Designing a nanobody against a serine/threonine kinase protein

The target is a serine/threonine kinase protein from Cyanophyceae.

Target sequence: MITLSLMNPAQGTSIRDWSFTEETVIRIGRAPDNEVVLLSSVVSRHHVELRRERAHWEIFSLGANGTFIDGEQVTDQAKLMDGATIRLAASGPIIQVKIDHP

Starting nanobody, numbered sequentially along the chain: QVQLQESGGGLVQAGGSLRLSCAASGNTSSIYATGWYRQAPGKEREFVAGIEIGETYYADSVKGRFTISRDNAKNTVYLQMNSLKPEDTAVYYCAAFLLNALGPYWGQGTQVTVSS

This is the structural model for those sequences.
Amino acid sequence: MITLSLMNPAQGTSIRDWSFTEETVIRIGRAPDNEVVLLSSVVSRHHVELRRERAHWEIFSLGANGTFIDGEQVTDQAKLMDGATIRLAASGPIIQVKIDHP
Amino acid sequence: QVQLQESGGGLVQAGGSLRLSCAASGNTSSIYATGWYRQAPGKEREFVAGIEIGETYYADSVKGRFTISRDNAKNTVYLQMNSLKPEDTAVYYCAAFLLNALGPYWGQGTQVTVSS
């Protein structure tokens, strides 16, 4: 199971949580066909794709304004670790990741 | 699940105003965002305006003319459309985005026609 939490940066608390148990692809962006829809104007229509690869998750950065994991920009793809913090664009939404192992 | 009922569309002269409504029923507590989209003949559906908790967003083509708002007591989202232009002619759809559900729930659409 993977849980994505939209964070309030001022409070450090979760605004919303999405939980996925069976999905192997999770798309994040402004377009309505994403599994996680974030309507902020700095978020690309298709900004981030998370893919489950056997024993781990990978993150693919697709958005024009970039994707940041724990403050470092992802150039193409990276392994997604439990407890990682994803920021869509440098000034955009913050998603905290929780990965629960079976 | 969630059902959406749109209303308020019609024919209006350029420069006029319309207010669209999107009434939600069913499991509405899981809705985390509501958006208005529009589709003109032969074009793809495009974003118009969206509302999240405490935040509103607009396409550049409608900024300053359209206002999205929410009445939580009625589970209804409104789109106030002012200074309408022929380019705003389209079918307008509302979409509700639910926590832990695949894809949005769409309304049936309401036609807006702006004559010059």
């Amino acid at each position: 199971m993977i849980t994505l939490s939209l964070m309030n940066p001022a409070q450090g608390t979760s605004i919303r949580d999405w939980s996925f148990t069976e999905e192997t692809v999770i798309r994040i962006g402004r377009a309505p066909d994403n599994e996680v829809v974030l309507l902020s104007s700095v978020v690309s229509r298709h900004h981030v794709e998370l893919r489950r690869e056997r024993a781990h998750w990978e993150i693919f950065s697709l958005g024009a304004n970039g994707t940041f994991i724990d403050g470092e920009q992802v150039t193409d793809q990276a392994k997604l670790m439990d407890g990682a913090t994803i920021r869509l664009a440098a000034s955009g939404p913050i998603i905290q990741v929780k990965i629960d192992h079976p | 699940q969630v059902q959406l009922q749109e209303s308020g569309g019609g024919l209006v002269q350029a420069g006029g105003s319309l207010r669209l409504s999107c009434a939600a029923s069913g499991n509405t507590s899981s809705i985390y965002a509501t958006g208005w989209y529009r589709q003109a003949p032969g074009k793809e559906r495009e974003f118009v305006a969206g509302i999240e908790i405490g935040e509103t967003y607009y396409a550049d083509s409608v900024k300053g003319r359209f206002t999205i708002s929410r009445d939580n007591a009625k589970n209804t989202v409104y789109l106030q459309m002012n200074s309408l232009k022929p380019e705003d002619t389209a079918v307008y759809y509302c979409a509700a985005f639910l926590l832990n559900a695949l894809g949005p729930y769409w309304g049936q659409g309401t036609q807006v026609t702006v004559s010059s």

All structures and outcomes here are computed predictions, so experiments might show something different.

1. What happens when the starting binder receives Ile53Phe in CDR2, with Gly103Pro and Pro104Ser in CDR3? Result: Predicted affinity increases greatly, and this variant becomes the template for further changes. Ile53 only grazes target Arg16, whereas Phe53 lies against target Leu6, Ile15, Arg16 and Trp18. The larger ring probably covers this partly hydrophobic strand surface better, though its share of the gain is not isolated. Position 103 has no lasting contact before or after, and Ser104 gives up most of the proline's contact with target Pro32.

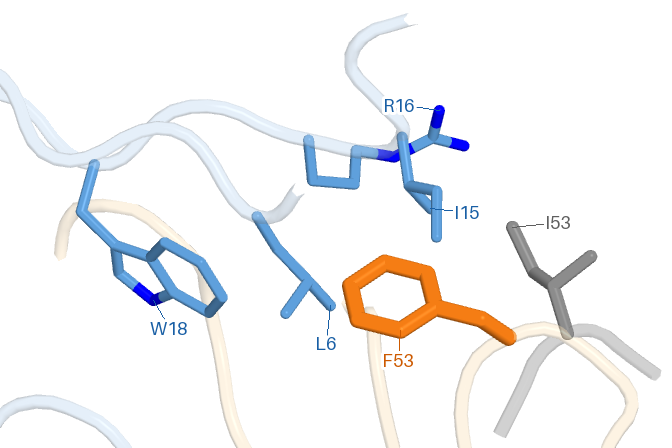
Ile53Phe, with the old side chain gray, the new one orange, and target Leu6, Ile15, Arg16 and Trp18 blue. In every panel, a dashed line is a polar contact in that particular model; a bond that most other predictions lack is treated as absent in the text.

2. How do Glu52Asn and Tyr57Arg in CDR2 fare with Leu102Glu in CDR3? Result: The calculation strongly disfavors them, and the template stays. In the template, Glu52 rests against target Leu38 and Leu39 and hydrogen-bonds to the latter's backbone, Tyr57 covers target Leu39 and Ser40, and Leu102 meets target Glu35. The variant cannot be placed reliably, but the shorter Asn52 may miss the hydrogen bond, and Glu102 may repel target Glu35.

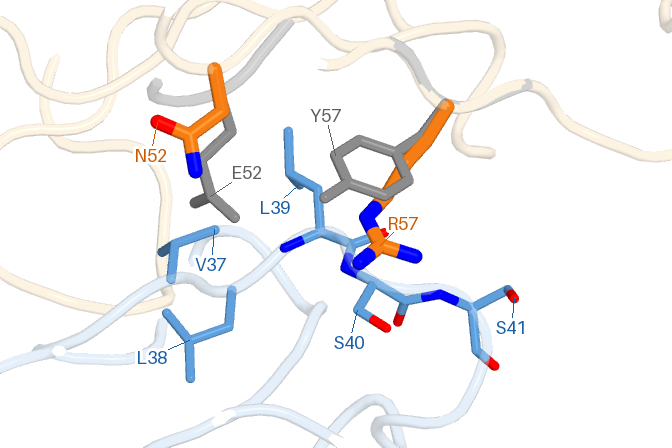
Glu52Asn and Tyr57Arg beside target Leu38, Leu39 and Ser40.

3. What is the effect of Ile51Tyr in CDR2 with Leu99Val in CDR3? Result: Predicted affinity is higher, and both changes enter the template. Either residue at 51 only brushes target Leu39, and Val99 meets target Arg16 and Trp18 just as leucine does. The compact valine might fit this strand more easily, but the contacts do not explain the gain.

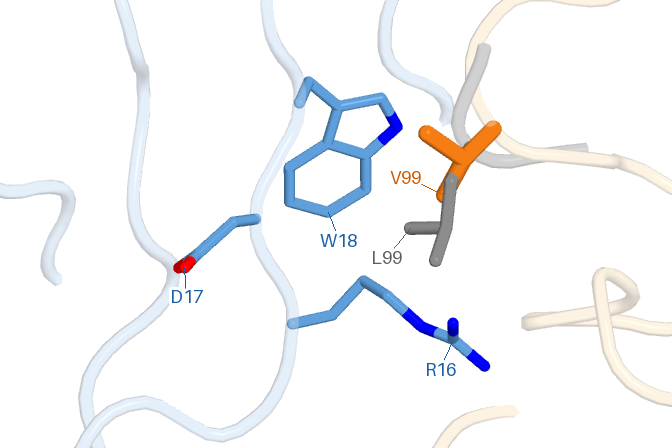
Leu99Val beside target Arg16, Asp17 and Trp18.

4. What follows from pairing Glu52Met with Phe97Tyr in CDR3? Result: The pair is predicted to be very harmful and is dropped. No dependable bound structure emerges. Methionine lacks the carboxylate that suits Glu52 to bonding with the backbone of target Leu39. Tyrosine adds a hydroxyl where Phe97 sits against nonpolar target Pro32 and Val37. Either could account for the loss.

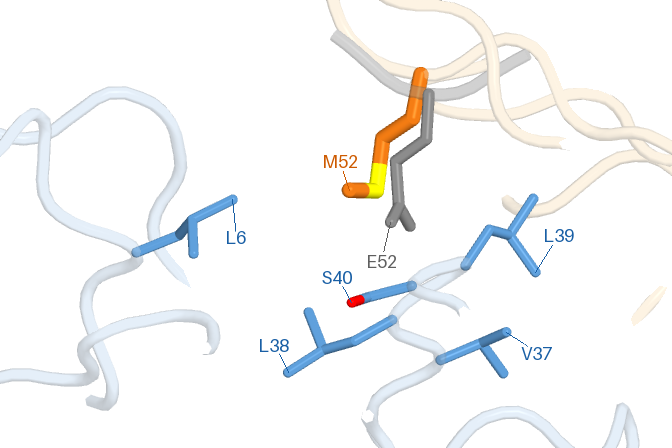
Glu52Met near target Val37, Leu38, Leu39 and Ser40.

5. How does the template respond to Tyr32Phe in CDR1 with Leu102Asp? Result: Predicted affinity decreases sharply, so neither is kept. Tyr32 lies against target Arg16, Trp18 and Val37 and hydrogen-bonds to that valine's backbone. Phenylalanine keeps the ring but lacks the hydroxyl, while Asp102 could bring a like charge near target Glu35. Both explanations are tentative, because the variant's placement is uncertain.

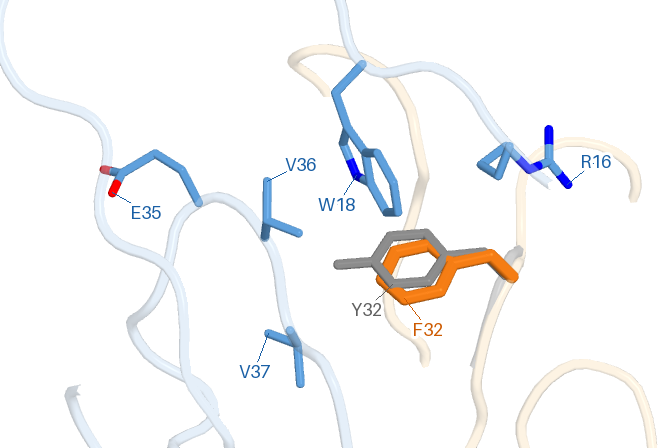
Tyr32Phe with target Arg16, Trp18 and Val37.

6. What about Ser29Gly and Tyr32Trp in CDR1, together with Ser104Tyr? Result: The predicted effect is strongly negative, and the template stands. Ser29 and Ser104 make only glancing contact with target Arg16 and Pro32, respectively, so suspicion falls on the more engaged position 32. Tryptophan may be unable to reproduce tyrosine's fit and hydrogen bond, though there is no trustworthy complex to confirm this.

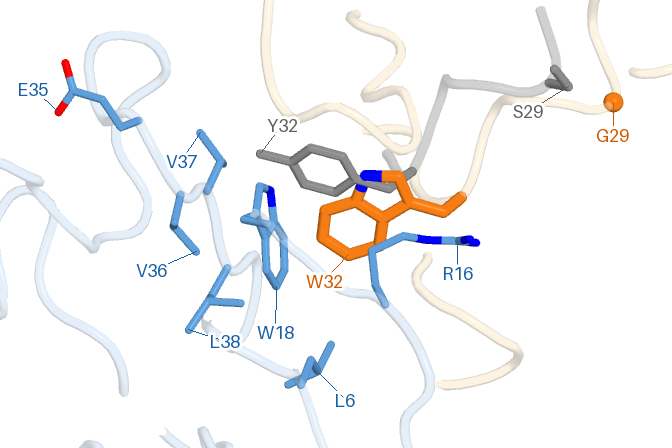
Tyr32Trp and Ser29Gly near target Arg16, Trp18 and Val37.

7. What comes of combining Tyr32Ile, Glu52Leu and Tyr57Ala? Result: Predicted affinity is much lower, and the variant is set aside. Its binding position is unresolved. The changes remove the side chains that bond to the backbone of target Val37 and Leu39, along with the ring over target Leu39 and Ser40. Hydrocarbon side chains probably cannot stand in for those polar anchors.

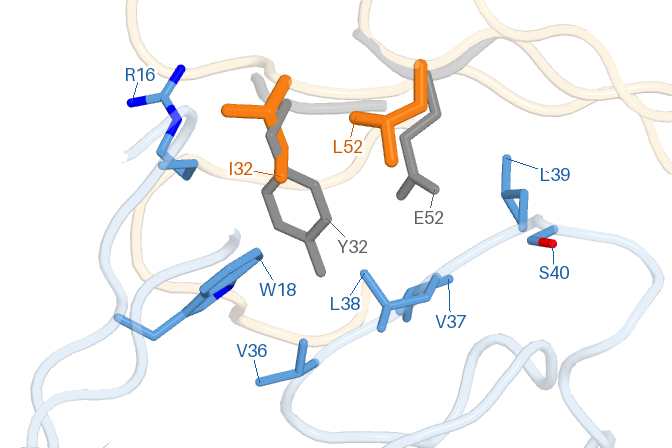
Glu52Leu and Tyr32Ile with target Trp18, Val37, Leu38 and Leu39.

8. How does a variant with Thr28Ile in CDR1, Tyr57His and Leu102Pro compare? Result: It is favored by the calculation and becomes the template. His57 loses tyrosine's contact with target Ser40 but stays against target Leu39 and adds a hydrogen bond to its backbone, a plausible source of the gain. Pro102 lets go of target Glu35, suggesting that this contact is dispensable, and position 28 remains unengaged. Elsewhere, Val99 picks up target Asp17, while Tyr32 loses its packing against target Val37 but keeps the hydrogen bond.

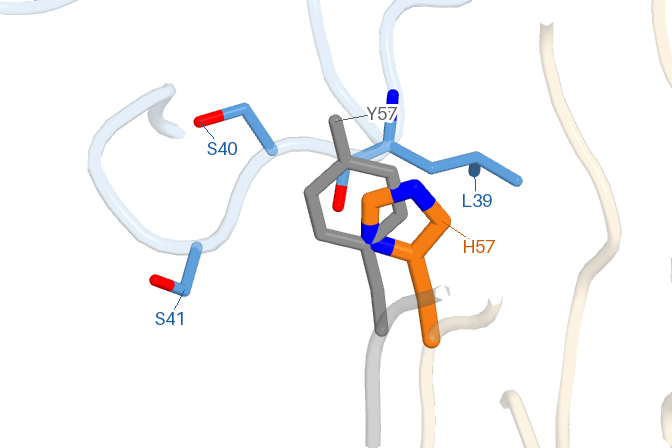
Tyr57His beside target Leu39, Ser40 and Ser41.

9. What do Ser29Asp and Ser30Tyr in CDR1 do alongside Leu98Met in CDR3? Result: They are predicted to be harmless but offer no clear gain, so the template is unchanged. Position 29 bonds to target Arg16 through the binder's backbone, which presumably explains why aspartate preserves the bond. Tyr30 loses a similar bond and only skims that arginine. Met98, like leucine, sits at the fringe of target Trp18 and Glu35.

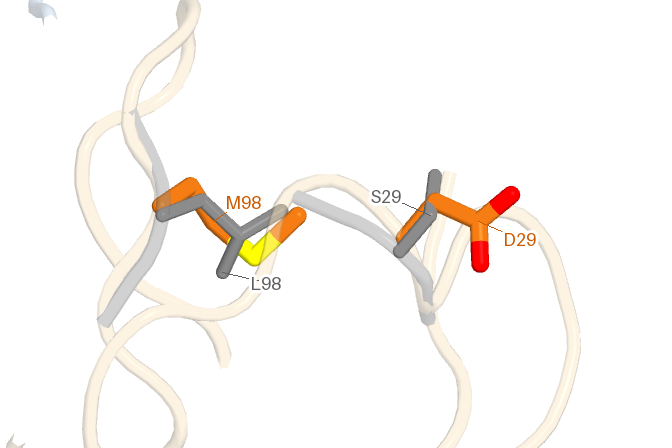
Ser29Asp and Leu98Met, with no target residue near enough to be drawn.

10. Where do Gly50Ile in CDR2, Phe97Tyr and Val99Asp lead? Result: Predicted affinity decreases greatly, and all are discarded. The new contacts cannot be assigned with confidence. Val99 lies along target Arg16, Asp17 and Trp18, where aspartate would sacrifice nonpolar contact and might repel target Asp17. Ile50 may crowd target Leu39, which glycine just reaches, and Phe97Tyr is shared with the disfavored variant 4.

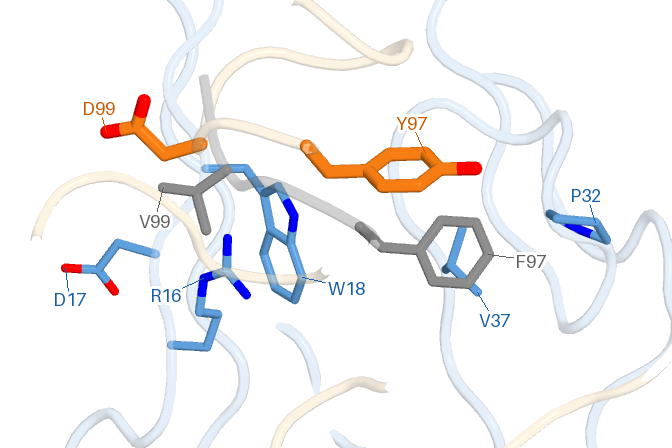
Val99Asp and Phe97Tyr with target Arg16, Asp17, Trp18, Pro32 and Val37.

11. What if Tyr32Asp, Phe97Tyr and Leu98Asn are made together? Result: The calculation heavily disfavors the set, leaving the template in place. No convincing arrangement on the target is found. Asp32 has no ring to lay against target Arg16 and Trp18 and is probably too short to reach the backbone of target Val37. Added polarity at binder positions 97 and 98 may compound the loss.

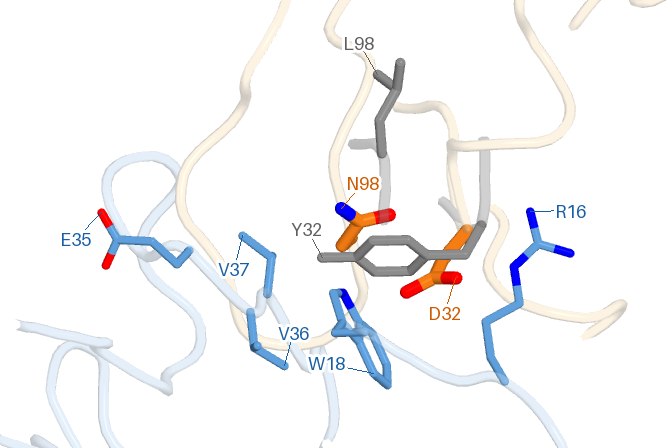
Tyr32Asp and Leu98Asn near target Arg16, Trp18, Glu35 and Val37.

12. How does the pair Tyr32Leu and Phe53Tyr perform? Result: Its predicted effect is strongly negative, and it is not adopted. The bound geometry is uncertain. Leu32 lacks both the ring and the hydroxyl of tyrosine, while Tyr53 may push a polar group toward target Leu6 and Ile15. Since every variant replacing Tyr32 fares badly, this says little about Tyr53 alone.

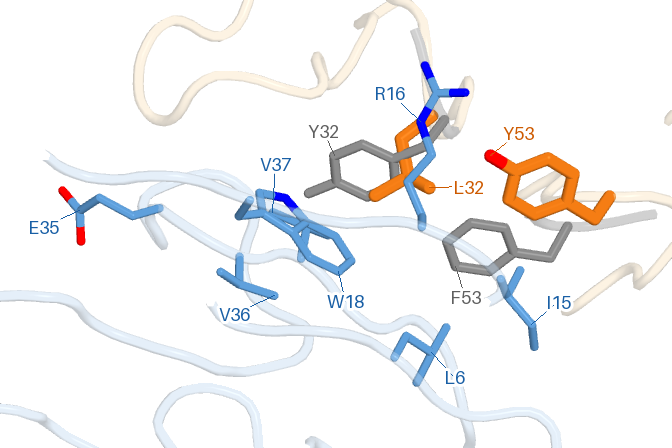
Tyr32Leu and Phe53Tyr with target Leu6, Ile15, Arg16, Trp18 and Val37.

13. What is the outcome of Phe53Leu with His57Tyr? Result: Predicted affinity is lower, so the template is retained. Leu53 still meets target Ile15 and Arg16 but no longer reaches target Leu6 or Trp18, suggesting that the ring's breadth matters. Tyr57 regains target Ser40 but forfeits the hydrogen bond to target Leu39, which also loses contact with binder Phe47. Added packing of Tyr32 against target Val37 and Pro103 against target Glu35 apparently does not compensate.

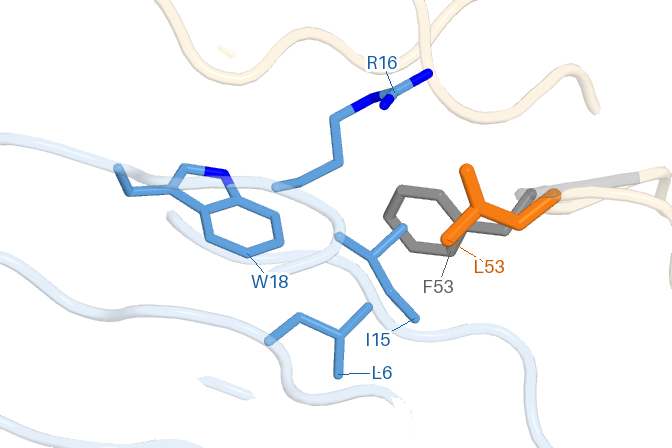
Phe53Leu beside target Leu6, Ile15, Arg16 and Trp18.

14. What happens with Gly50Arg, His57Tyr and Phe97Val? Result: The combination is predicted to be very harmful and is left behind. With no reliable complex, the reasons must be inferred. Arginine may be too bulky beside target Leu39, Tyr57 probably loses the bond to that residue's backbone again, and Val97 may be too small to span target Pro32 and Val37.

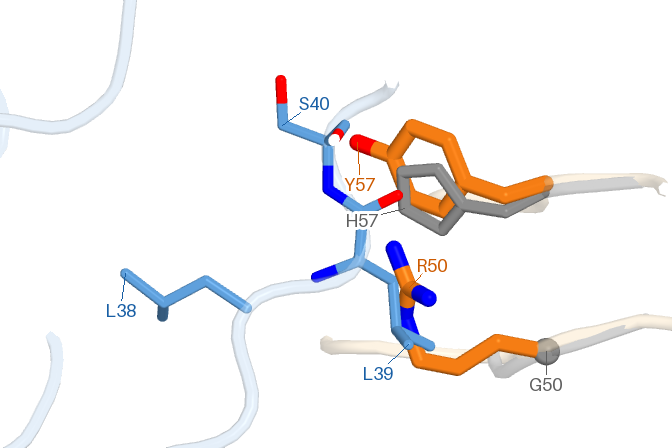
Gly50Arg and His57Tyr near target Leu38, Leu39 and Ser40.

15. How do Ser30Asn, Phe53Ala and Val99Tyr affect the design? Result: Predicted affinity is far lower, and none is carried forward. Ala53 retains only target Ile15 from the patch that phenylalanine covers. Tyr99 keeps target Arg16 and Trp18 but loses target Asp17, and His57 no longer bonds to target Leu39. Asn30 drops the backbone bond to target Arg16, probably a lesser cost, since variant 9 tolerates that loss.

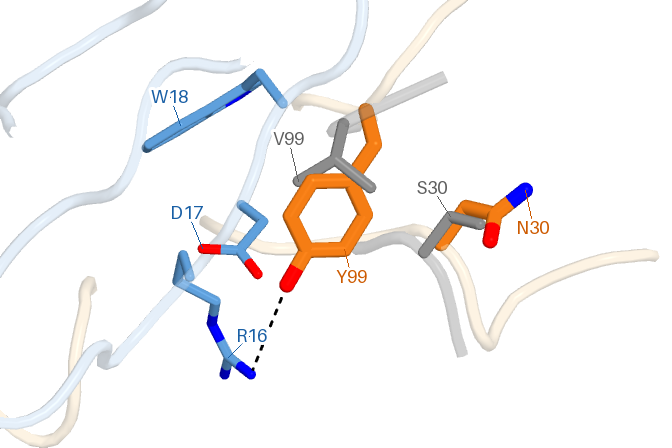
Val99Tyr and Ser30Asn with target Arg16, Asp17 and Trp18.

16. What do Val99Leu and Ser104Pro, both returns to starting residues, bring? Result: Predicted affinity decreases steeply, and the template holds. Leu99 keeps target Arg16 and Trp18 but loses target Asp17. Yet Pro104 sits more fully against target Pro32, Tyr32 regains packing with target Val37, and Asn100 gains packing and a hydrogen bond with target Ser19. The contacts therefore do not explain so large a loss, although its direction agrees with variants 1 and 3.

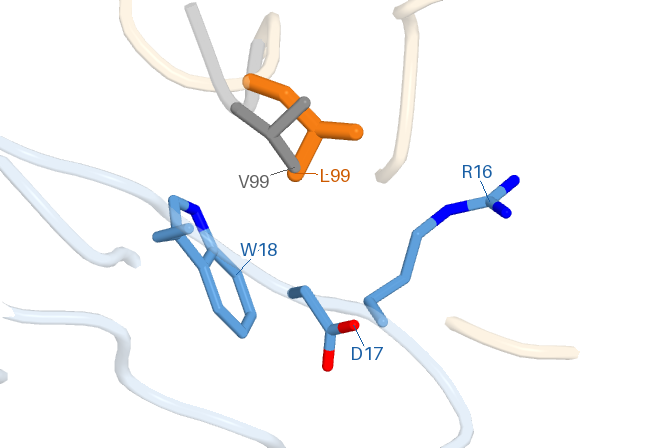
Val99Leu beside target Arg16, Asp17 and Trp18.

The best design overall is variant 8, with a confidently modelled interface and much higher predicted affinity than the start. It carries Thr28Ile, Ile51Tyr, Ile53Phe, Tyr57His, Leu99Val, Leu102Pro, Gly103Pro and Pro104Ser.

Final sequence: QVQLQESGGGLVQAGGSLRLSCAASGNISSIYATGWYRQAPGKEREFVAGYEFGETHYADSVKGRFTISRDNAKNTVYLQMNSLKPEDTAVYYCAAFLVNAPPSYWGQGTQVTVSS

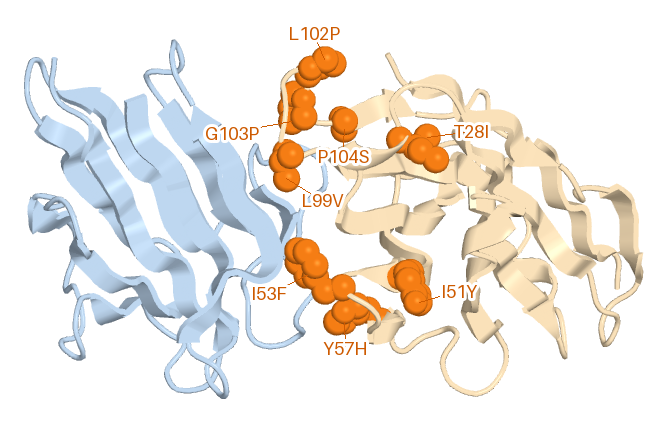
The final complex, with the target pale blue, the binder pale orange and side chains that differ from the start as orange spheres.

On the target's strands, the predictions favor a broad nonpolar ring, Phe53, over target Leu6, Ile15, Arg16 and Trp18, and a compact hydrophobic residue, Val99, along target Arg16 to Trp18. They also favor side chains that hydrogen-bond to the target's backbone: Tyr32 to target Val37, and Glu52 and His57 to target Leu39. Aromatic residues complete the interface, with Phe97 and framework Tyr37 and Trp106 around target Pro32, and framework Phe47 against target Leu39.

Binder positions 29, 30 and 98 appear to allow some variation. The predictions argue against replacing Tyr32, Glu52 or Phe97, shrinking Phe53, putting bulk at Gly50, placing acids at 99 or 102, or restoring Leu99 and Pro104 together. Because every variant combines changes, each preference at a single position remains an inference.